Student: The target is a DUF433 domain-containing protein, with this sequence: METITNEQLYSEIETIKREVRQLRETVTQYQVAPVVHPYIIRVEGVQGGEPITRNSYISVRTIVEQTRLGVTPDEFVKGHPPMALAEYYDALSYYHDHTDEMEKIIQGHRDALVEVIEISKRFAKPKA

The starting minibinder is: GEISPEFLERILDILKEIAKNAAKDNADIVATKMDELEFLIVREGIDVEELKDALLDDYPVDDDMAEFIEYIIDFLIYKFGLR

A model of the two together, with the target as the first chain:
């Protein structure tokens, strides 16, 4: 067993200090806000910039409204490949974090659909 | 690219379903079909103006159906910001 001199101990302490300083700097560079809703993005020109799922490009609004109509998560995902359940549930989580904004988006969409329904009736009537 | 006839037929069928369900005041179904229409266009990455032109040029539609196609596609572009 070799004994460590005070100079060797100092040298190792200084090495450890340097490594701790470098780690602290690295951790500080990685100190970012927690990622919240990793599957939800906004893309200019897609759905008017509404929140959408990143892998399937389905709006959070659509997911919320279909859930309200009783469509189960498994049914929705099965009908929208390549969507996964994780995106579906992240969209619902996003809605609950952004309820005021999402309700405005939902209501604005429903208001616009009133016009669509009235106009579309003109084109559904059979001719005599 | 070139838009497949199968895709155009599917879009046209959805438009017809929108009209049928609007006539029945089935607002939830109209909303669902409008969302499906938008989803398919986005997923395929199709230029919405090219889609409109293909629907109007490649299919024998009467004047009423042509007006409906133009209204719905323009609605997606300008009201829902598609593109």
């Amino acid at each position: 067993m070799e004994t460590i001199t005070n100079e060797q101990l100092y040298s190792e302490i200084e090495t450890i200090k340097r490594e701790v300083r470098q780690l602290r700097e690295t951790v500080t560079q990685y100190q970012v806000a927690p990622v919240v809703h990793p599957y939800i993005i906004r893309v200019e020109g897609v759905q008017g910039g509404e929140p959408i799922t990143r892998n399937s490009y389905i709006s959070v609004r659509t997911i919320v409204e279909q859930t309200r109509l009783g469509v189960t998560p498994d049914e929705f995902v099965k009908g929208h490949p390549p969507m996964a359940l994780a995106e579906y549930y992240d969209a619902l989580s996003y809605y609950h974090d952004h309820t005021d904004e999402m309700e405005k988006i939902i209501q604005g969409h429903r208001d616009a659909l009133v016009e669509v329904i009235e106009i579309s009736k003109r084109f559904a009537k059979p001719k005599a | 690219g070139e838009i497949s006839p199968e895709f155009l037929e599917r879009i046209l069928d959805i438009l017809k379903e929108i009209a049928k369900n609007a006539a029945k005041d089935n607002a939830d179904i109209v909303a669902t079909k409008m969302d499906e229409l938008e989803f398919l266009i986005v997923r395929e990455g199709i230029d919405v103006e090219e889609l409109k032109d293909a629907l109007l040029d490649d299919y024998p539609v009467d004047d009423d159906m042509a007006e409906f196609i133009e209204y719905i596609i323009d609605f997606l572009i300008y009201k829902f910001g598609l593109r």

Tutor: Every structure and every effect on binding discussed here is a computer prediction, not a measurement.

Student: The first step gives the binder glutamine in place of Asp62 and methionine in place of Glu67. What happens?

Tutor: Asp62, in a loop, has no steady target contact, while Glu67, on helix 4, forms a salt bridge with target Arg122 and rests against Phe123. The predicted effect is negative, so the starting design remains our reference. Methionine keeps the Phe123 contact but cannot pair with the arginine, which is the likely cost. Gln62 finds no partner.

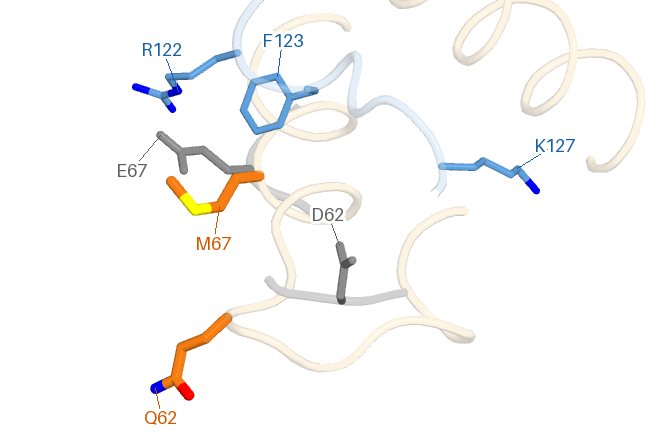
Methionine in place of Glu67 and glutamine in place of Asp62, with old side chains gray, new ones orange, and target Arg122, Phe123 and Lys127 blue. Each close-up shows one of several predicted models, with close polar atoms joined by dashes; the text follows the consensus of the predictions, so the two can differ.

Student: What about valine in place of Ala22, phenylalanine in place of Tyr71 and glutamine in place of Phe80?

Tutor: Ala22, on helix 1, nestles against target Ile117 and Ser120. On helix 4, Tyr71 meets target Val116 and Ile119, while Phe80 covers target His109 and Ala112 and bonds to Gly48, backbone to backbone. This variant ranks far lower than the reference. It cannot be placed reliably on the target, so contacts cannot tell us which mutation is responsible.

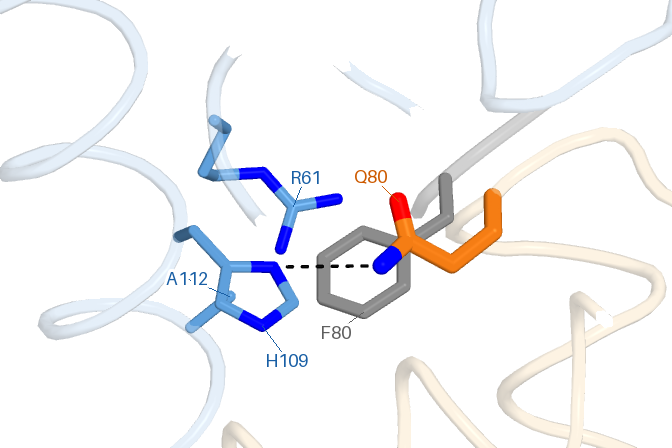
Glutamine in place of Phe80, with target Arg61, His109 and Ala112.

Student: And threonine in place of Val30, with arginine in place of Glu67?

Tutor: Val30, on helix 2, lies against target Ile117, and Glu67 pairs with target Arg122. The result is a much poorer predicted binder, with no dependable bound arrangement. Plausibly the two arginines repel, while threonine brings a hydroxyl into a nonpolar contact.

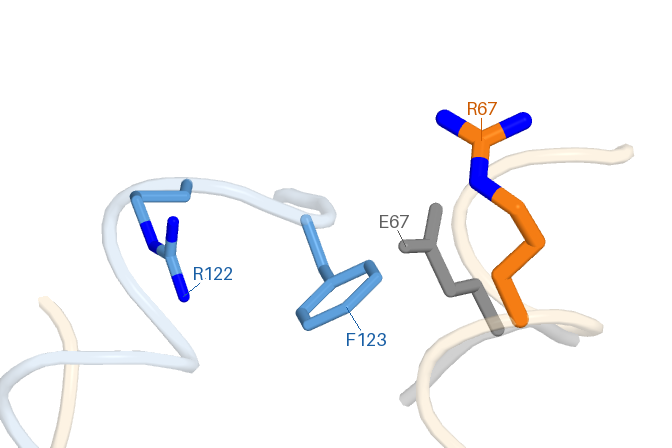
Arginine in place of Glu67, with target Arg122 and Phe123.

Student: Next come serine in place of Ala23, tryptophan in place of Phe39 and serine in place of Ile72.

Tutor: Phe39, on helix 2, sits against target Ile58 and His80. Ala23 only grazes target Lys121 and Ala124, as Ile72 does target Val116 and Ser120. The design ranks lower. Trp39 keeps the same partners, Ser23 stays marginal and Ser72 loses touch. Binder Ala19, Ala22 and Asp25 also lose contacts, including a salt bridge to target Lys121, suggesting that helix 1 shifts.

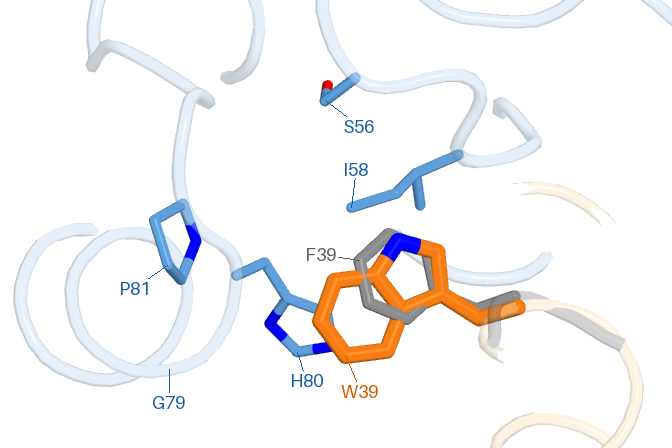
Tryptophan in place of Phe39, with target Ser56, Ile58 and His80.

Student: How do leucine in place of Phe39 and valine in place of Phe80 fare?

Tutor: The first ring contacts target Ile58 and His80, the second His109 and Ala112. Replacing both has a negative predicted effect. Leu39 trades target His80 for Tyr57, and Val80 retains only the backbone hydrogen bond to target Gly48. The smaller side chains probably cover less surface.

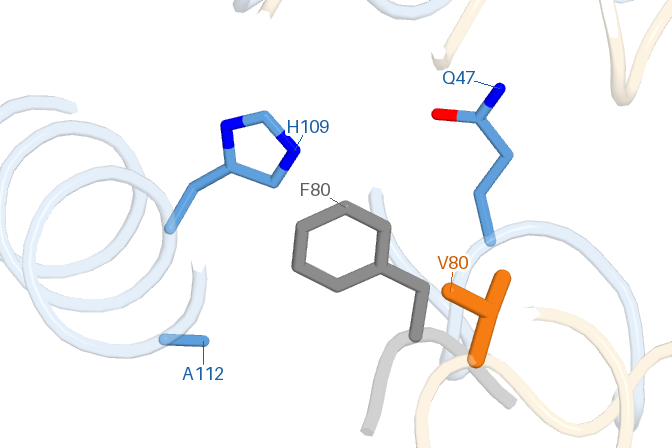
Valine in place of Phe80, with target Gln47, His109 and Ala112.

Student: What does phenylalanine in place of Thr32 do?

Tutor: Thr32, on helix 2, hydrogen-bonds to target Gln66. The mutant ranks lower than the reference. The ring leans on Gln66 without bonding to it, and binder Asp35 loses its hydrogen bond to target Thr62. In this setting, the packing apparently does not repay those losses.

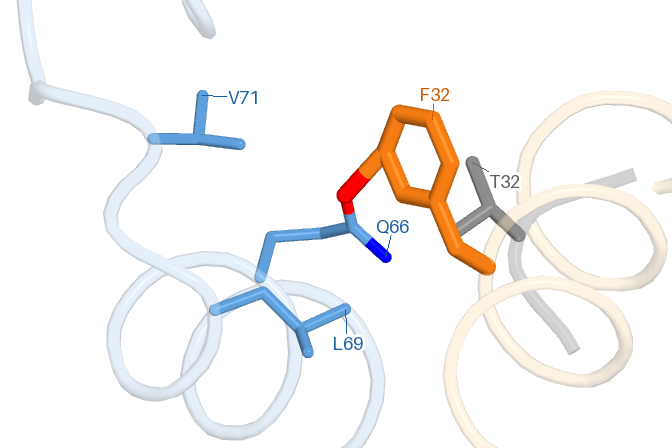
Phenylalanine in place of Thr32, with target Gln66, Leu69 and Val71.

Student: Suppose we have histidine in place of Phe39, tryptophan in place of Phe75 and glutamine in place of Phe80.

Tutor: Phe75, on helix 4, contacts target Ala112 and Val116, while Phe39 meets target Ile58 and His80, and Phe80 target His109 and Ala112. This design ranks far higher and becomes the reference. His39 keeps Ile58 and hydrogen-bonds to the backbone of target Ser56. The larger Trp75 adds target Leu113, and Gln80 preserves the backbone bond to target Gly48. The new bond and broader hydrophobic cover may both help, but no mutation can be credited alone.

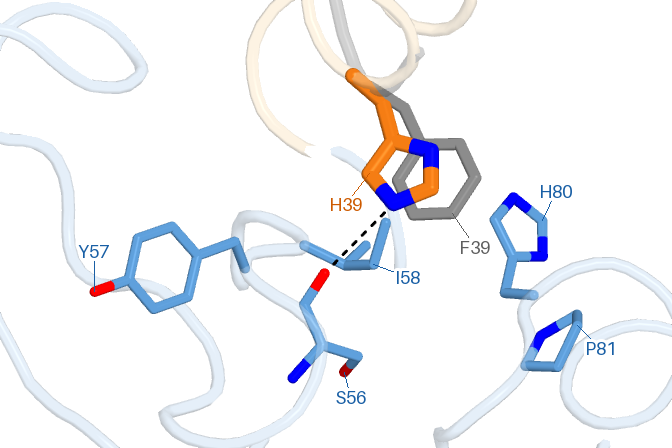
Histidine in place of Phe39, with target Ser56, Ile58 and His80.

Student: From there, what about phenylalanine in place of Tyr71 and threonine in place of Ile72?

Tutor: Tyr71 lies across target Val116 and Ile119, and its neighbor Ile72 just brushes the same helix. The predicted effect is strongly negative, leaving no trustworthy placement. The tyrosine hydroxyl may matter, or the isoleucine may support the binder's own fold.

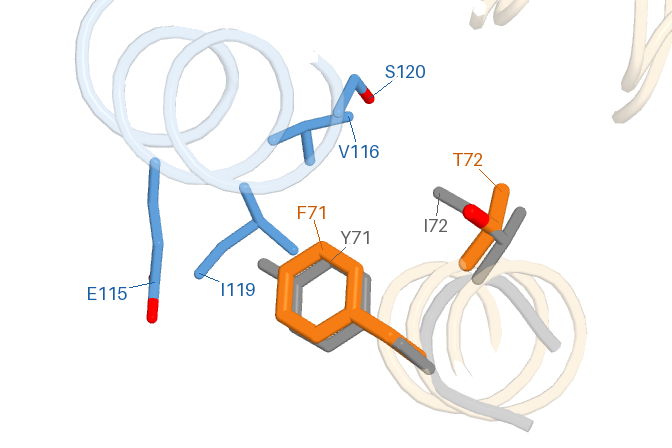
Phenylalanine in place of Tyr71 and threonine in place of Ile72, with target Glu115, Val116, Ile119 and Ser120.

Student: And arginine in place of Lys20, valine in place of Ala22 and arginine in place of Ile72?

Tutor: Ala22 fits against target Ile117, Ser120 and Lys121, whereas Lys20 skims target Ala124 and Ile72 skims target Val116 and Ser120. The variant ranks far lower, and its position on the target is uncertain. Each replacement is larger, so crowding is a reasonable guess.

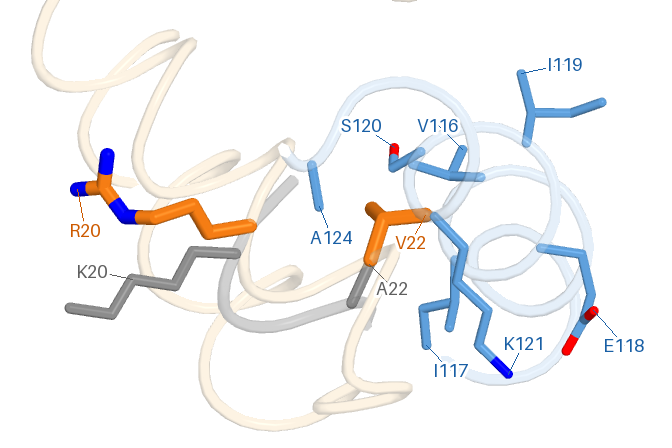
Valine in place of Ala22 and arginine in place of Lys20, overlaid on the reference, with target Ile117, Ser120, Lys121 and Ala124.

Student: What follows from histidine in place of Arg43 and aspartate in place of Phe68?

Tutor: Arg43, on helix 2, hardly reaches target Pro81, but Phe68, on helix 4, presses against target Ser120 and Phe123. This is a far poorer predicted binder, with no reliable complex to inspect. Putting a charge where an aromatic ring packs seems the likelier cause, though the step does not isolate it.

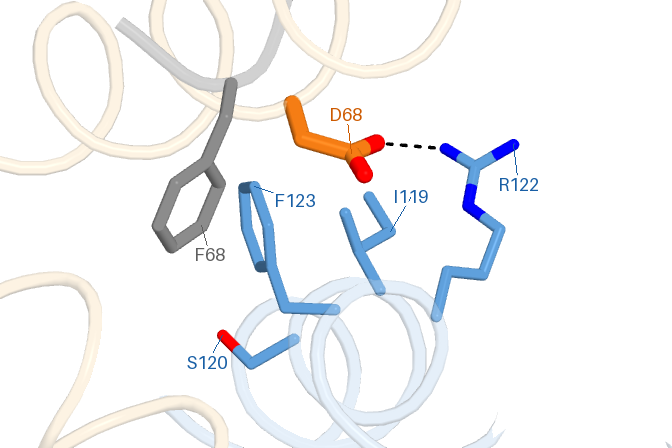
Aspartate in place of Phe68, with target Ile119, Ser120 and Phe123.

Student: Now take tryptophan in place of Glu38, leucine in place of Arg43 and valine in place of Glu67.

Tutor: Glu38, on helix 2, touches target Gln47, Arg43 is peripheral, and Glu67 has its bridge to target Arg122. The combination ranks lower. Trp38 spreads over target Val46, Gln47 and Tyr57, and Leu43 stays at the edge. However, the bridge disappears, and binder Ala19 loses target Phe123 and Ala124. Those losses may outweigh the added surface.

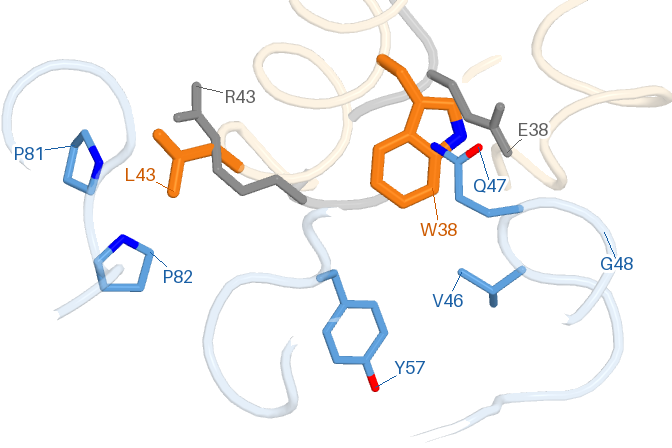
Tryptophan in place of Glu38 and leucine in place of Arg43, with target Val46, Gln47, Tyr57 and Pro81.

Student: What about valine in place of Ala31 and alanine in place of Val42?

Tutor: Both are on helix 2, where Ala31 lightly touches target Arg110 and Leu113, and Val42 rests on target Val46 and Tyr57. The predicted effect is negative. Val31 gains firmer contact with Leu113, and new polar contacts appear elsewhere, but Ala42 scarcely reaches its partners. Losing that hydrophobic patch could explain the result.

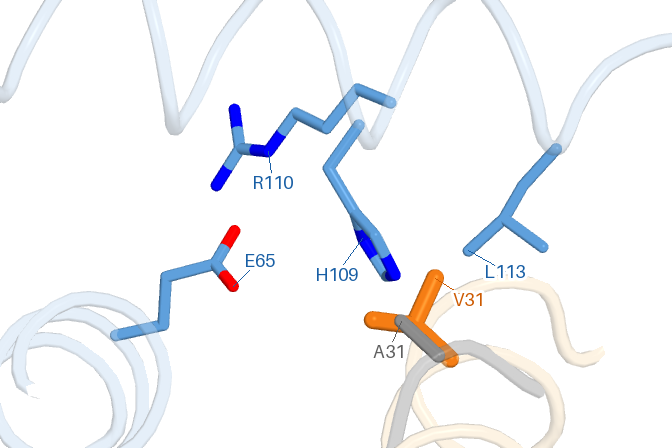
Valine in place of Ala31, with target Glu65, Arg110 and Leu113.

Student: How does asparagine in place of Asp28 compare?

Tutor: Asp28, early in helix 2, forms a salt bridge with target Arg110 and contacts Leu69. The mutant is a poorer predicted binder. Asparagine loses the bridge and only grazes Leu69. Since the two side chains are similar in size, the charge is probably what counts.

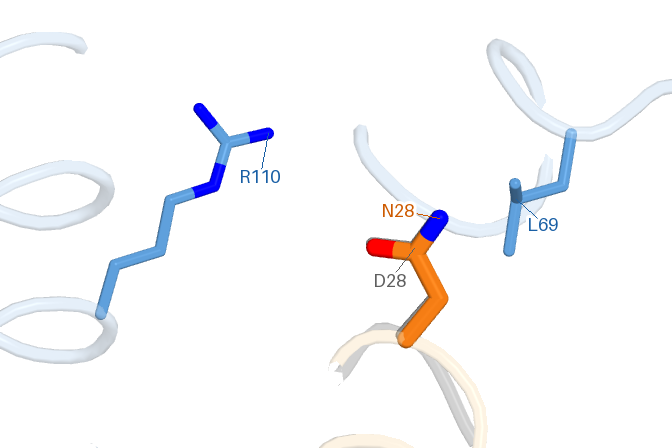
Asparagine in place of Asp28, with target Leu69 and Arg110.

Student: And glycine in place of Ala27, with leucine in place of Arg43?

Tutor: Both helix 2 residues make only glancing contacts, Ala27 with target Arg110 and Ile117, and Arg43 with target Pro81. The pair ranks lower. Gly27 still brushes Ile117 and Leu43 brushes target Ser56, so the contacts offer little explanation.

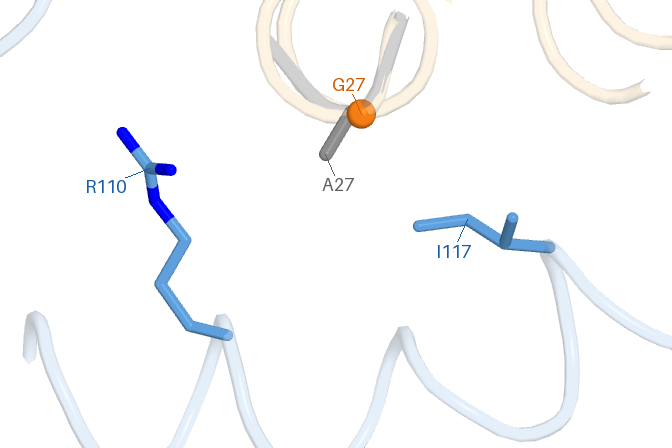
Glycine in place of Ala27, with target Arg110 and Ile117.

Student: What happens with leucine in place of Ala23, tryptophan in place of Glu67 and histidine in place of Leu82?

Tutor: Ala23, on helix 1, skims target Lys121 and Ala124, and Leu82, in the binder's tail, just reaches target Gly45. Glu67 bridges to target Arg122 and rests on Phe123. The design ranks far lower and has no convincing placement. The three mutations cannot be separated, but tryptophan cannot make the salt bridge, and every variant lacking that glutamate ranks below its reference.

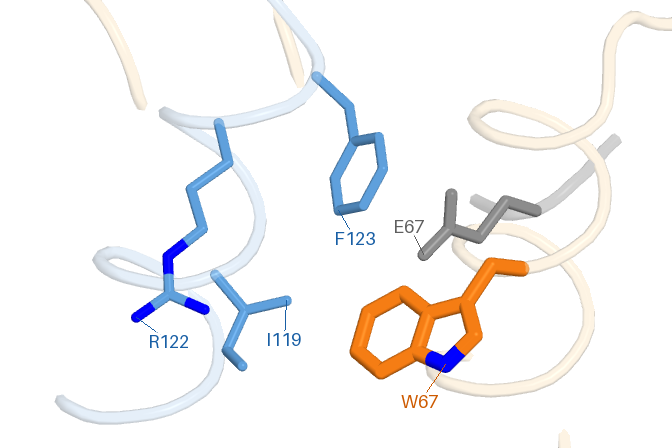
Tryptophan in place of Glu67, with target Ile119, Arg122 and Phe123.

Student: What does glycine in place of Ala27 do by itself?

Tutor: It removes the methyl group near target Arg110 and Ile117, and the predicted effect is again negative. A faint Ile117 contact remains. Glycine makes a backbone more flexible, so alanine may serve mainly to steady helix 2.

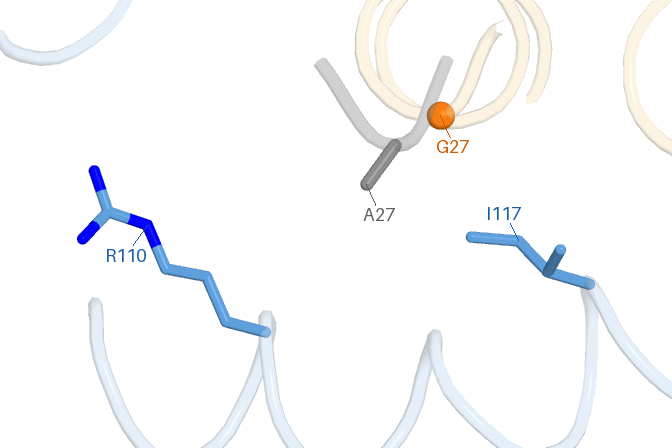
Glycine in place of Ala27, with target Arg110 and Ile117.

Student: How about arginine in place of Lys79?

Tutor: Lys79, on helix 4, has no lasting contact with the target. The predicted effect is positive, and the arginine joins the reference. It lightly touches target Ala112, which is too little to explain the gain with confidence. Its longer reach and extra hydrogen-bond donors may suit this edge of the interface.

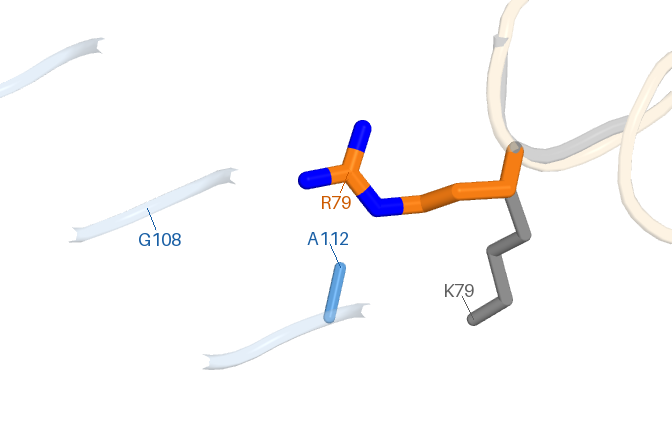
Arginine in place of Lys79, with target Gly108 and Ala112.

Student: And glutamate in place of Asp25, together with phenylalanine in place of Thr32?

Tutor: Asp25, in the loop after helix 1, forms a salt bridge with target Lys121 while lying near the like charge of target Glu118. Thr32 hydrogen-bonds to target Gln66. This is a better predicted binder, so both mutations enter the reference. The longer Glu25 keeps the bridge and also lies along Lys121, though Glu118 is still close. Phe32 contacts target Thr62, Gln66 and His80, and binder Glu36 gains a hydrogen bond to that histidine, while binder Met34 loses target Leu113. Because the same phenylalanine ranks lower alone in the starting design, either the glutamate supplies the gain or the ring fits better alongside the mutations adopted since.

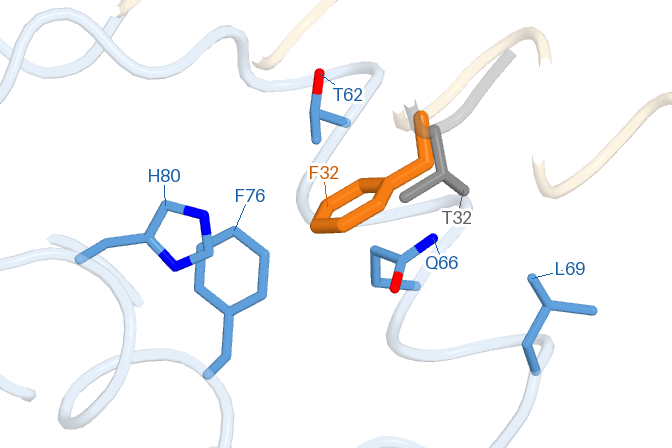
Phenylalanine in place of Thr32, with target Thr62, Gln66, Leu69, Phe76 and His80.

Student: What does valine in place of Ala22 do on its own?

Tutor: Ala22 is tucked against target Ile117, Ser120 and Lys121. The mutant ranks far lower, so the alanine stays. Valine still meets Ser120 and Lys121 but loses Ile117. Binder Ala19 also parts from target Phe123, and binder Phe32 from target Thr62. The branched side chain probably needs more room than this spot offers and nudges the binder aside, which would also fit the two earlier steps containing it.

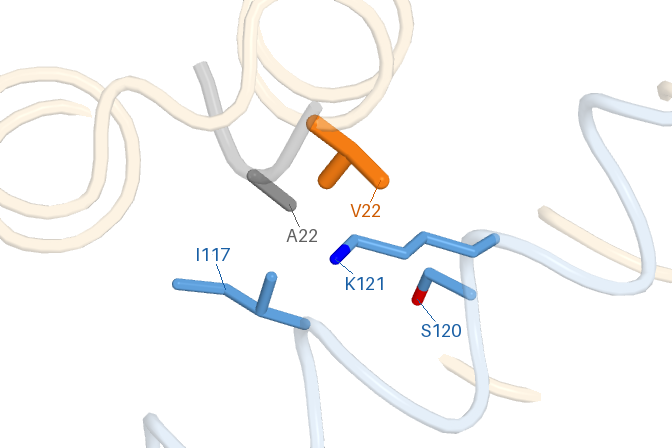
Valine in place of Ala22, with target Ile117, Ser120 and Lys121.

Student: Which design comes out best overall?

Tutor: The current reference, which ranks far higher than the start and has a confidently predicted interface. It carries the new residues Glu25, Phe32, His39, Trp75, Arg79 and Gln80, and its sequence is: GEISPEFLERILDILKEIAKNAAKENADIVAFKMDELEHLIVREGIDVEELKDALLDDYPVDDDMAEFIEYIIDWLIYRQGLR

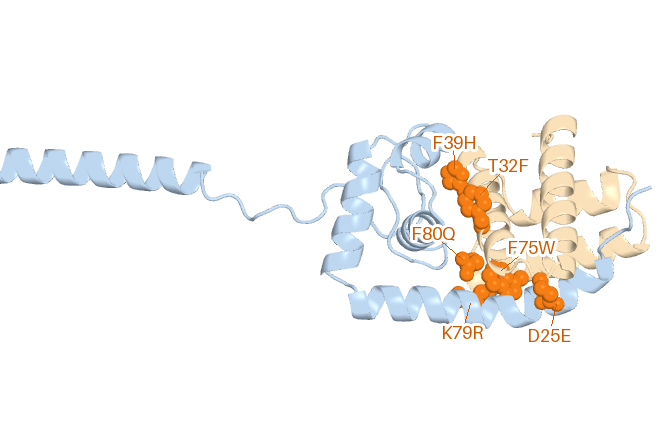
The whole final complex, with the target pale blue, the binder pale orange, and side chains that differ from the start as orange spheres.

Student: So what does this target want from a binder?

Tutor: The predictions favor close, largely nonpolar cover of the target helix from Ala112 to Phe123. The binder provides it with large rings at Phe68, Tyr71 and Trp75, hydrophobic side chains at Val30 and Met34, and small ones at Ala19 and especially Ala22. Around that core, they favor acidic residues facing the target's positive charges: binder Glu25, Asp28, Asp35 and Glu67 pair with target Lys121, Arg110, Arg61 and Arg122, respectively. Positions 19, 34 and 35 are never mutated here, so their roles rest on modelled contacts alone.

Along the target's loops, the best design has hydrophobic Val42 against target Val46 and Tyr57, a hydrogen-bonding ring at His39 beside target Ser56 and Ile58, and a backbone bond from Gln80 to target Gly48. Arginine is preferred to lysine at binder position 79, and in the final model it bonds to the backbone of target Gly108. The value of binder Phe32 is less certain and may depend on its surroundings.

The clearest things to avoid in the binder, according to the predictions, are extra bulk at position 22, loss of the charge at 28 and glycine at 27. Steps with several mutations also argue, less directly, against giving up the glutamate at 67, shrinking Val42, or putting polar or charged side chains at 30, 68 and 72.